The binder covers a mostly helical surface of its target, a GSKIP domain-containing protein, where aromatic and aliphatic side chains lie among charged and polar ones. The binder itself is a 75-residue minibinder with three helices.

Target sequence: MSEVFCLKEYQFIVDNYTKLKYLEPLITKIELVKSDHSSSHLKVTWIEQVSERVFVDHEGWYVNPSEKYPTFEALAMKRSGGYHVKWGEALTERLNELDQLESD

Starting binder sequence: DDEELEELIEEVLRIIKREYRRLKKKGAGPEAFADAYLKIVQKKAADYIKKKKVSEEEAREITRKVIFGVLEKLQ

Computed backbone of the complex, before any changes:
């Protein structure tokens, strides 16, 4: 996967988790770290206040290259229990609201 | 094309709503809903990508479009 494409993937994550209200509280901080001499990555601070370097390649998203996930969200759910819970809470809250609107 | 992708997103949303009702009846916790969402989206995106025979980069773009396309429908 080209460096340009990896940077696009990283920027997409930064944009969504910085701009979207329902995603913003799931993660304390996300930064794109560009490097001319090594692999660029995301520096992610989970709500548990632990920071990790997150990468993407053709096989997926990872912190540990021996354990790759198909999506950033799948990785985040494994790395942060708080992310996992809050994602599910936000999802069910919205689905419950839709059920109420669709009632007779 | 974009019409096919939109139809996929709508199909995925219907499946997610059905699974939500099933898990709610079982008293499932929030992690189970998150797991179900990702499992459904990843499976459906993968099936679509296989039919399209696209590059790895295109496959990754399609996957994120499905994930966030469904989230947009939920907003």
């Amino acid at each position: 996967m080209s460096e340009v494409f990896c940077l696009k993937e990283y920027q997409f994550i930064v944009d969504n988790y910085t701009k979207l209200k329902y995603l913003e509280p799931l993660i304390t901080k996300i930064e794109l770290v560009k490097s001319d001499h090594s692999s660029s990555h995301l520096k992610v601070t989970w709500i548990e206040q632990v920071s990790e370097r997150v990468f993407v390649d053709h096989e997926g998203w990872y912190v540990n290259p021996s354990e790759k996930y198909p999506t950033f969200e799948a990785l985040a759910m494994k790395r942060s229990g708080g992310y996992h819970v809050k994602w599910g809470e936000a999802l069910t809250e919205r689905l419950n609201e839709l059920d109420q609107l669709e009632s007779d | 094309d974009d019409e096919e992708l939109e139809e996929l997103i709508e199909e995925v949303l219907r499946i997610i709503k059905r699974e939500y009702r099933r898990l709610k009846k079982k008293g499932a916790g929030p992690e189970a809903f998150a797991d179900a969402y990702l499992k459904i989206v990843q499976k459906k995106a993968a099936d679509y990508i296989k039919k399209k025979k696209v590059s790895e980069e295109e496959a990754r773009e399609i996957t994120r479009k499905v994930i966030f396309g469904v989230l947009e429908k939920l907003q």

All structures and binding effects here come from computation, not experiment. Each round mutates the best design so far, called the reference, and is compared with it.

## Round 1: Phe68

What is the expected binding outcome of mutating Phe68 to Trp?

Result: Probably unchanged binding, so the reference stays. On helix 3, the larger ring keeps the target's Phe12, Asn16 and Leu23 and trades Glu73 for Tyr17 and Leu20, to no evident benefit.

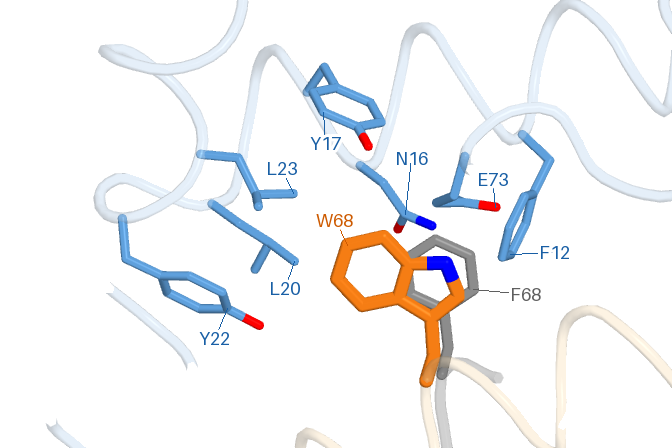
Phe68 to Trp, with the old side chain gray, the new one orange, and target residues including Phe12, Asn16 and Leu23 blue. Only one of the repeated predictions is pictured each time, with dashes for its possible hydrogen bonds; only those that persist from model to model count as bonds in the text.

## Round 2: Phe33

True or false: Phe33 to Ile would boost the binder's affinity.

Result: True, predicted affinity goes up, and Ile33 joins the reference. This helix 2 position shifts from the target's Thr92 to Leu91, plausibly a better partner for a branched aliphatic side chain. The binder's Lys24 also gains a salt bridge to target Asp99.

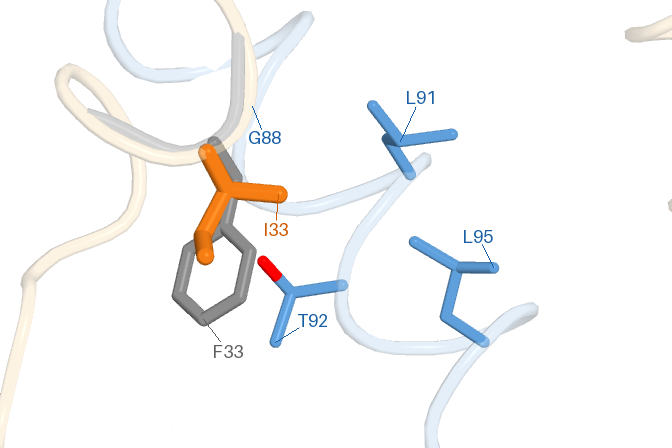
Phe33 to Ile, beside target Leu91 and Thr92.

## Round 3: Ala34

What happens to affinity when Ala34 to His is introduced?

Result: Predicted affinity falls sharply, and Ala34 stays. The small helix 2 alanine rests against the target's Met77 and Trp87, while histidine also reaches Tyr83 and His84. A bulky, polar ring may be costly to bury here despite the added contact.

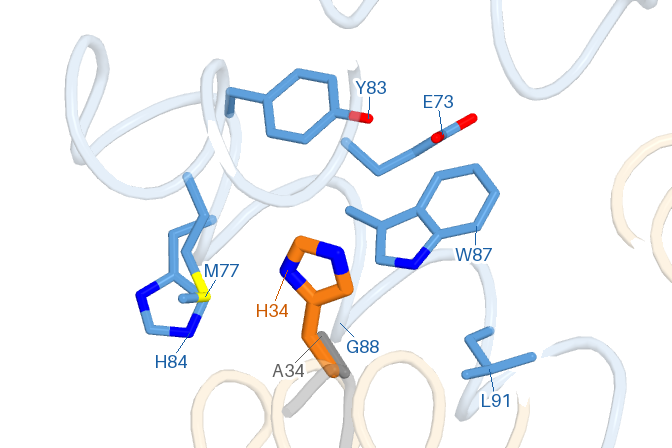
Ala34 to His, among target Met77, Tyr83, His84 and Trp87.

## Round 4: Glu31, Glu56 and Leu74

Do Glu31 to Ala, Glu56 to Trp and Leu74 to Val together favor or disfavor binding?

Result: They are predicted to do neither, and none is kept. On helix 2, Ala31 retains its backbone hydrogen bond to target His84 but loses Val85. On helix 3, Trp56 adds target Phe5 and Asp57 to His58, while Val74 touches target Arg94 without the earlier backbone hydrogen bond. Gains and losses could be canceling.

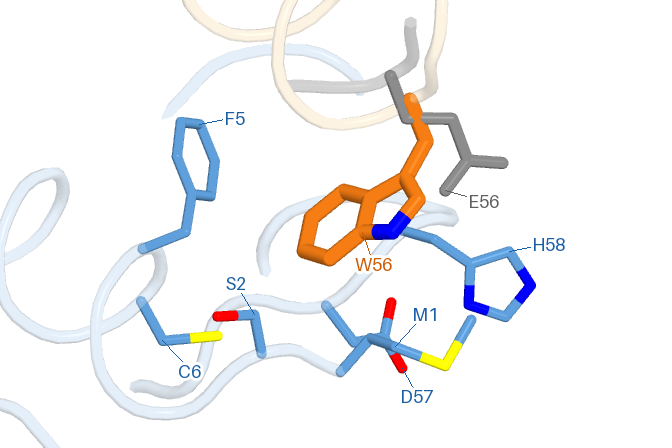
Glu56 to Trp, near target Phe5, Asp57 and His58.

## Round 5: Phe68

What is the expected binding outcome of Phe68 to Ser?

Result: Probably unchanged binding, and Phe68 remains. Serine still touches the target's Phe12 but gives up Asn16 and Leu23. With both larger and smaller replacements tolerated, this ring seems to contribute little.

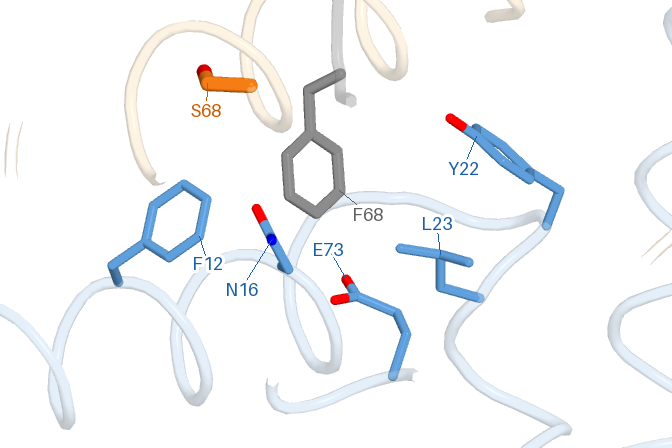
Phe68 to Ser, facing target Phe12, Asn16 and Leu23.

## Round 6: Arg60

True or false: Arg60 to Met would boost affinity.

Result: False; computed affinity stays level, and the reference stands. From helix 3, arginine lies against the target's Met1, Phe5 and Glu9 and hydrogen bonds to the backbone of Asp57 and His58. Methionine keeps only Phe5, so those bonds appear dispensable, or are offset by new contacts elsewhere.

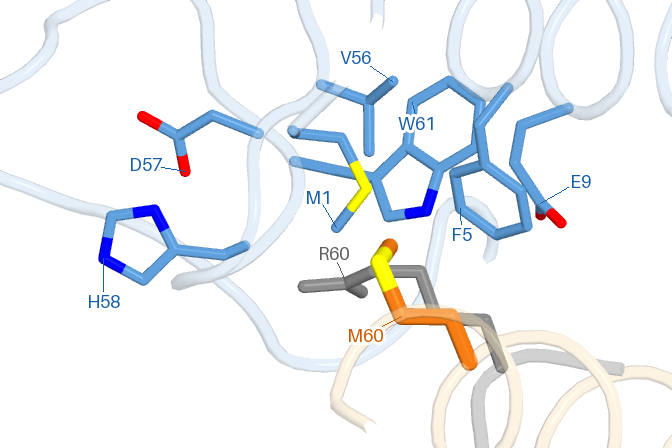
Arg60 to Met, with target Phe5, Glu9, Asp57 and His58.

## Round 7: Leu38

What happens to affinity with Leu38 to Met?

Result: Modeled affinity holds steady, and Leu38 stays. The helix 2 leucine meets the target's Glu73, Ala74 and Met77. Methionine loses Ala74, but its similar size and hydrophobicity probably make it an adequate substitute.

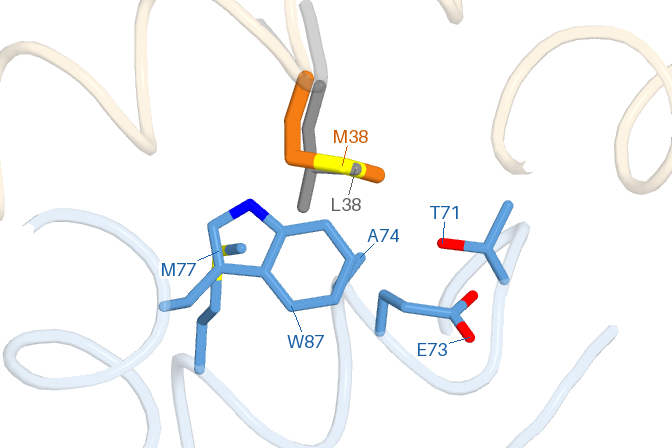
Leu38 to Met, against target Glu73, Ala74 and Met77.

## Round 8: Glu56

Does Glu56 to Gln favor or disfavor binding?

Result: It does neither in the prediction and is dropped. Both side chains lean on the target's His58, suggesting that this contact does not need a negative charge.

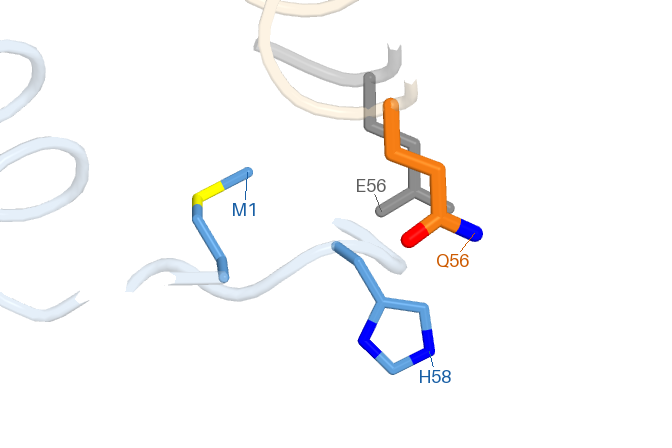
Glu56 to Gln, near target Met1 and His58.

## Round 9: Leu71

What is the expected binding outcome of Leu71 to Gln?

Result: Probably improved binding, and Gln71 is carried forward. On helix 3, leucine sits against the target's Tyr22 and Trp87. Glutamine instead touches target Leu23 and hydrogen bonds through its own backbone to Tyr22. That bond also appeared with leucine in rounds 3 and 6, so it is unlikely to explain the gain alone. Contacts shift elsewhere too: binder Leu38 picks up target Trp87, while binder Ile33 loosens from target Leu91.

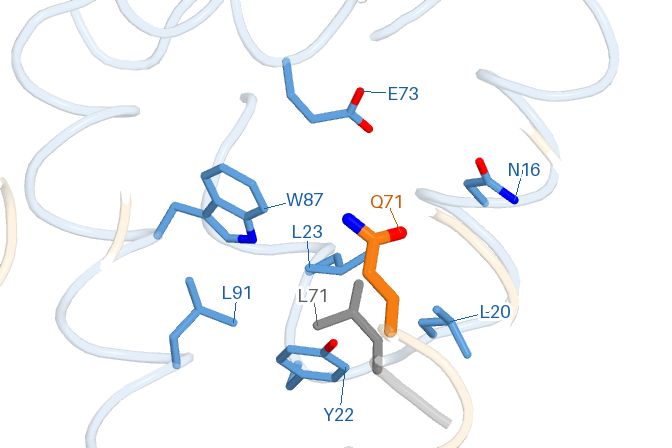
Leu71 to Gln, among target Asn16, Tyr22, Leu23 and Trp87.

## Round 10: Asp35

True or false: Asp35 to Ile would boost affinity.

Result: False; predicted affinity stays level, so Asp35 remains. This helix 2 position exchanges a hydrogen bond to the target's His84 for nonpolar contact with the same residue, apparently an even trade.

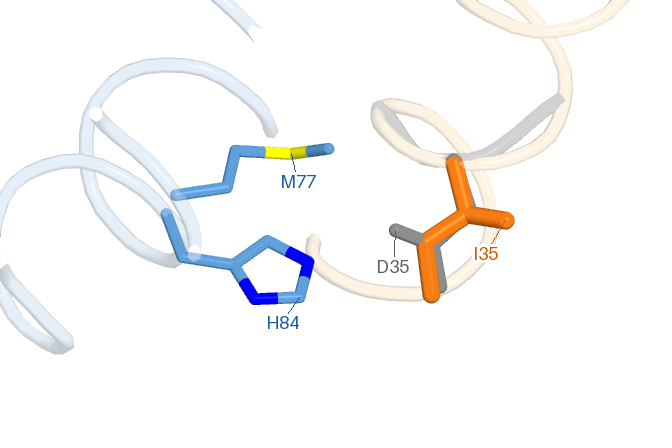
Asp35 to Ile, beside target Met77 and His84.

## Round 11: Lys17

What happens to affinity when Lys17 to Glu is introduced?

Result: Computed affinity holds steady, and the reference is unchanged. Helix 1 loses a salt bridge to the target's Glu102 and places a like charge beside it. New contact with target Leu98, and a salt bridge from binder Lys24 to target Asp99, may compensate.

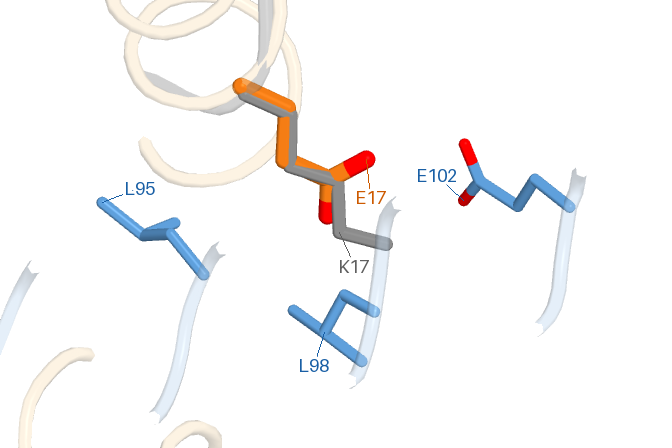
Lys17 to Glu, near target Leu98 and Glu102.

## Round 12: Glu3, Ile33 and Gln71

Do Glu3 to Asp, Ile33 to Phe and Gln71 to Phe together favor or disfavor binding?

Result: They strongly disfavor predicted binding, and all are discarded. Position 3, on helix 1, has no lasting target contact either way. Phe33 returns to target Thr92, which isoleucine was only grazing. Phe71 meets target Tyr22, Trp87 and Leu91 but loses its backbone hydrogen bond to Tyr22. Overwriting both earlier gains is the likely cause, though the blame cannot be divided.

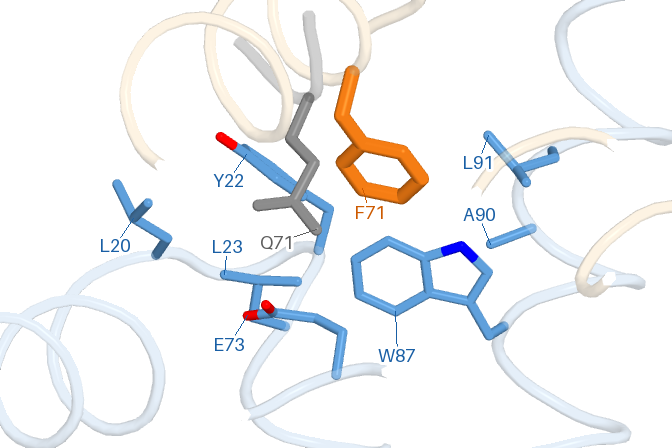
Gln71 to Phe, among target Tyr22, Trp87 and Leu91.

## Round 13: Glu61

What is the expected binding outcome of Glu61 to Leu?

Result: Probably unchanged binding, and Glu61 stays. On helix 3, leucine keeps the target's Phe5, forfeits the salt bridge to Lys8 and reaches Phe12. Hydrophobic contact may make up for the lost charge pair.

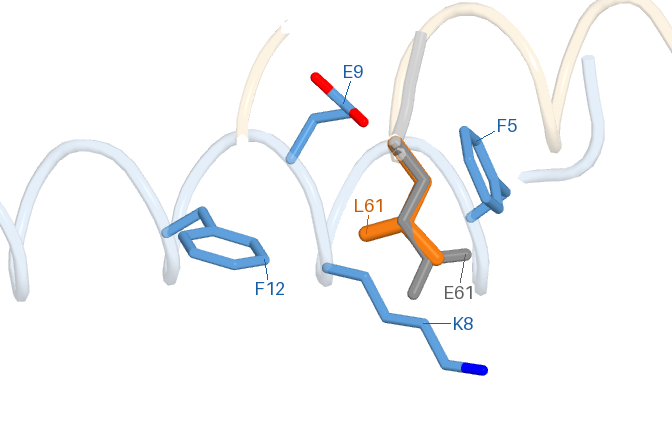
Glu61 to Leu, facing target Phe5, Lys8 and Phe12.

## Round 14: Lys17, Tyr20 and Ala34

True or false: combining Lys17 to Arg, Tyr20 to Phe and Ala34 to Pro would boost affinity.

Result: True, predicted affinity goes up, and all three enter the reference. Arg17 keeps the salt bridge to the target's Glu102, adds another to Asp99 and touches Leu98. Phe20 loses tyrosine's hydrogen bond to target Asn96 but still covers Thr92, Leu95 and Asn96.

Where Ala34 met only target Trp87, Pro34 also reaches Met77, His84, Gly88 and Leu91. Proline is often tolerated near the start of a helix, as here, and its compact nonpolar ring may fit where histidine's did not. No mutation can be credited alone.

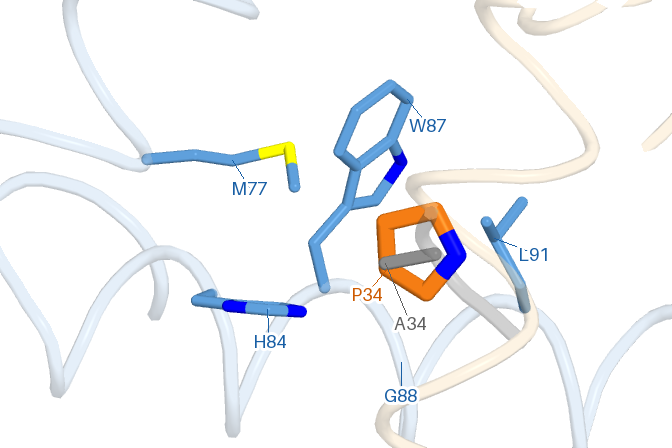
Ala34 to Pro, among target Met77, His84, Trp87, Gly88 and Leu91.

## Round 15: Gln71

What happens to affinity with Gln71 to Val?

Result: Modeled affinity falls, so Gln71 stays. In the current reference, glutamine hydrogen bonds to the target's Asn16 and, through its backbone, to Tyr22. Valine touches target Tyr22 and Leu23 but makes neither bond, suggesting that this site prefers a longer side chain with a polar tip.

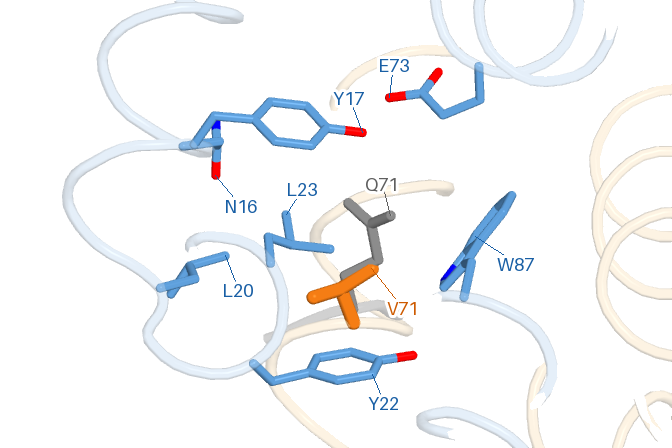
Gln71 to Val, near target Asn16, Tyr22 and Leu23.

## Round 16: Phe20

Does Phe20 to Leu favor or disfavor binding?

Result: It is predicted to disfavor binding, and Phe20 remains. The helix 1 ring spans the target's Thr92, Leu95 and Asn96, whereas leucine reaches only Leu95. A broad, flat side chain seems to cover this helix better.

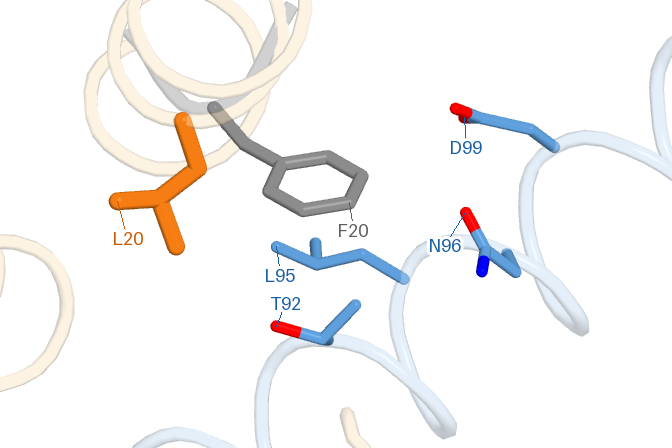
Phe20 to Leu, against target Thr92, Leu95 and Asn96.

## Round 17: Arg17

What is the expected binding outcome of Arg17 to His?

Result: Probably unchanged binding, and Arg17 is retained. Histidine gives up the salt bridges to the target's Asp99 and Glu102, but hydrogen bonds to Asp99 and touches Leu95 as well as Leu98. As in round 11, positive charge looks optional.

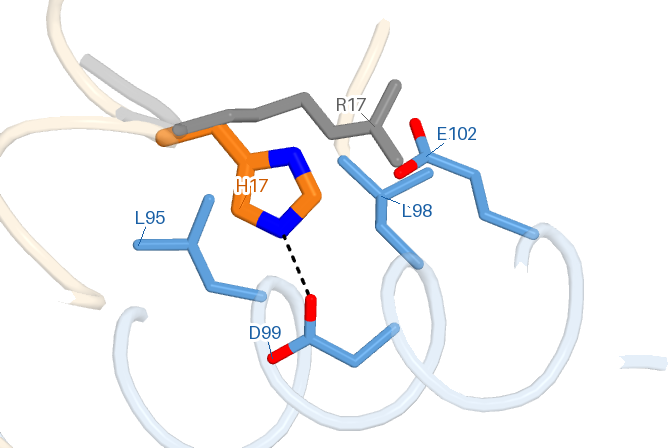
Arg17 to His, with target Leu95, Leu98, Asp99 and Glu102.

## Round 18: Arg17

True or false: Arg17 to Tyr would boost affinity.

Result: False; predicted affinity goes down, and Arg17 stays. Like histidine, tyrosine loses the salt bridges, touches the target's Leu95 and Leu98 and hydrogen bonds to Asp99. Its larger ring may fit less comfortably, but the contacts do not explain the difference.

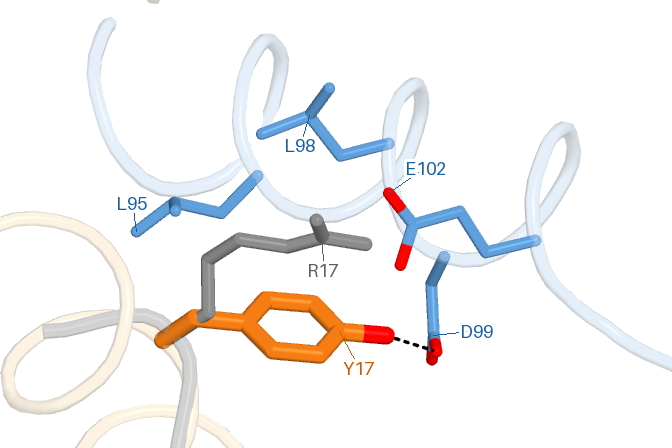
Arg17 to Tyr, with target Leu95, Leu98, Asp99 and Glu102.

## What this target wants

The best design comes from round 14 and is predicted to bind far better than the start. It carries Lys17 to Arg, Tyr20 to Phe, Phe33 to Ile, Ala34 to Pro and Leu71 to Gln.

Final binder sequence: DDEELEELIEEVLRIIRREFRRLKKKGAGPEAIPDAYLKIVQKKAADYIKKKKVSEEEAREITRKVIFGVQEKLQ

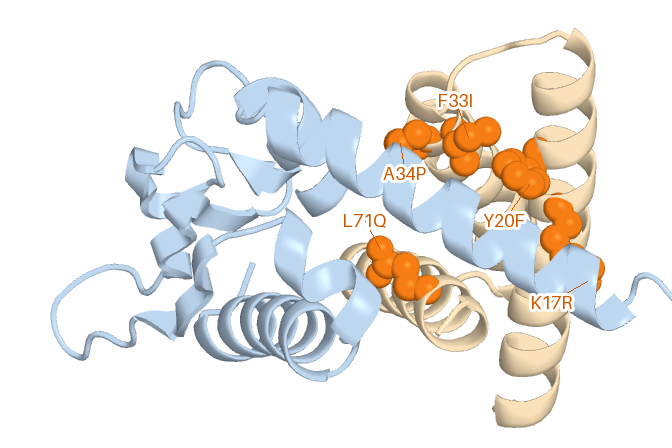
The final complex, with the target pale blue, the binder pale orange, and side chains that differ from the start as orange spheres.

On binder helix 1, the predictions favor an aromatic ring at position 20, lying across the target's Thr92, Leu95 and Asn96. Arginine at 17 pairs with the target's acidic Asp99 and Glu102, though histidine serves about as well.

On helix 2, they favor compact nonpolar residues facing the patch around target Trp87 and Leu91: isoleucine at 33 and, tested only in combination, proline at 34. Binder Tyr37, never varied, and Leu38 also cover this patch. On helix 3, they favor glutamine at 71, within hydrogen-bonding reach of target Asn16 and Tyr22.

Binder positions 35, 38, 56, 60, 61 and 68 tolerate the replacements tried. The predictions argue against histidine at 34 and paired phenylalanines at 33 and 71 most strongly, and also against valine at 71, leucine at 20 and tyrosine at 17.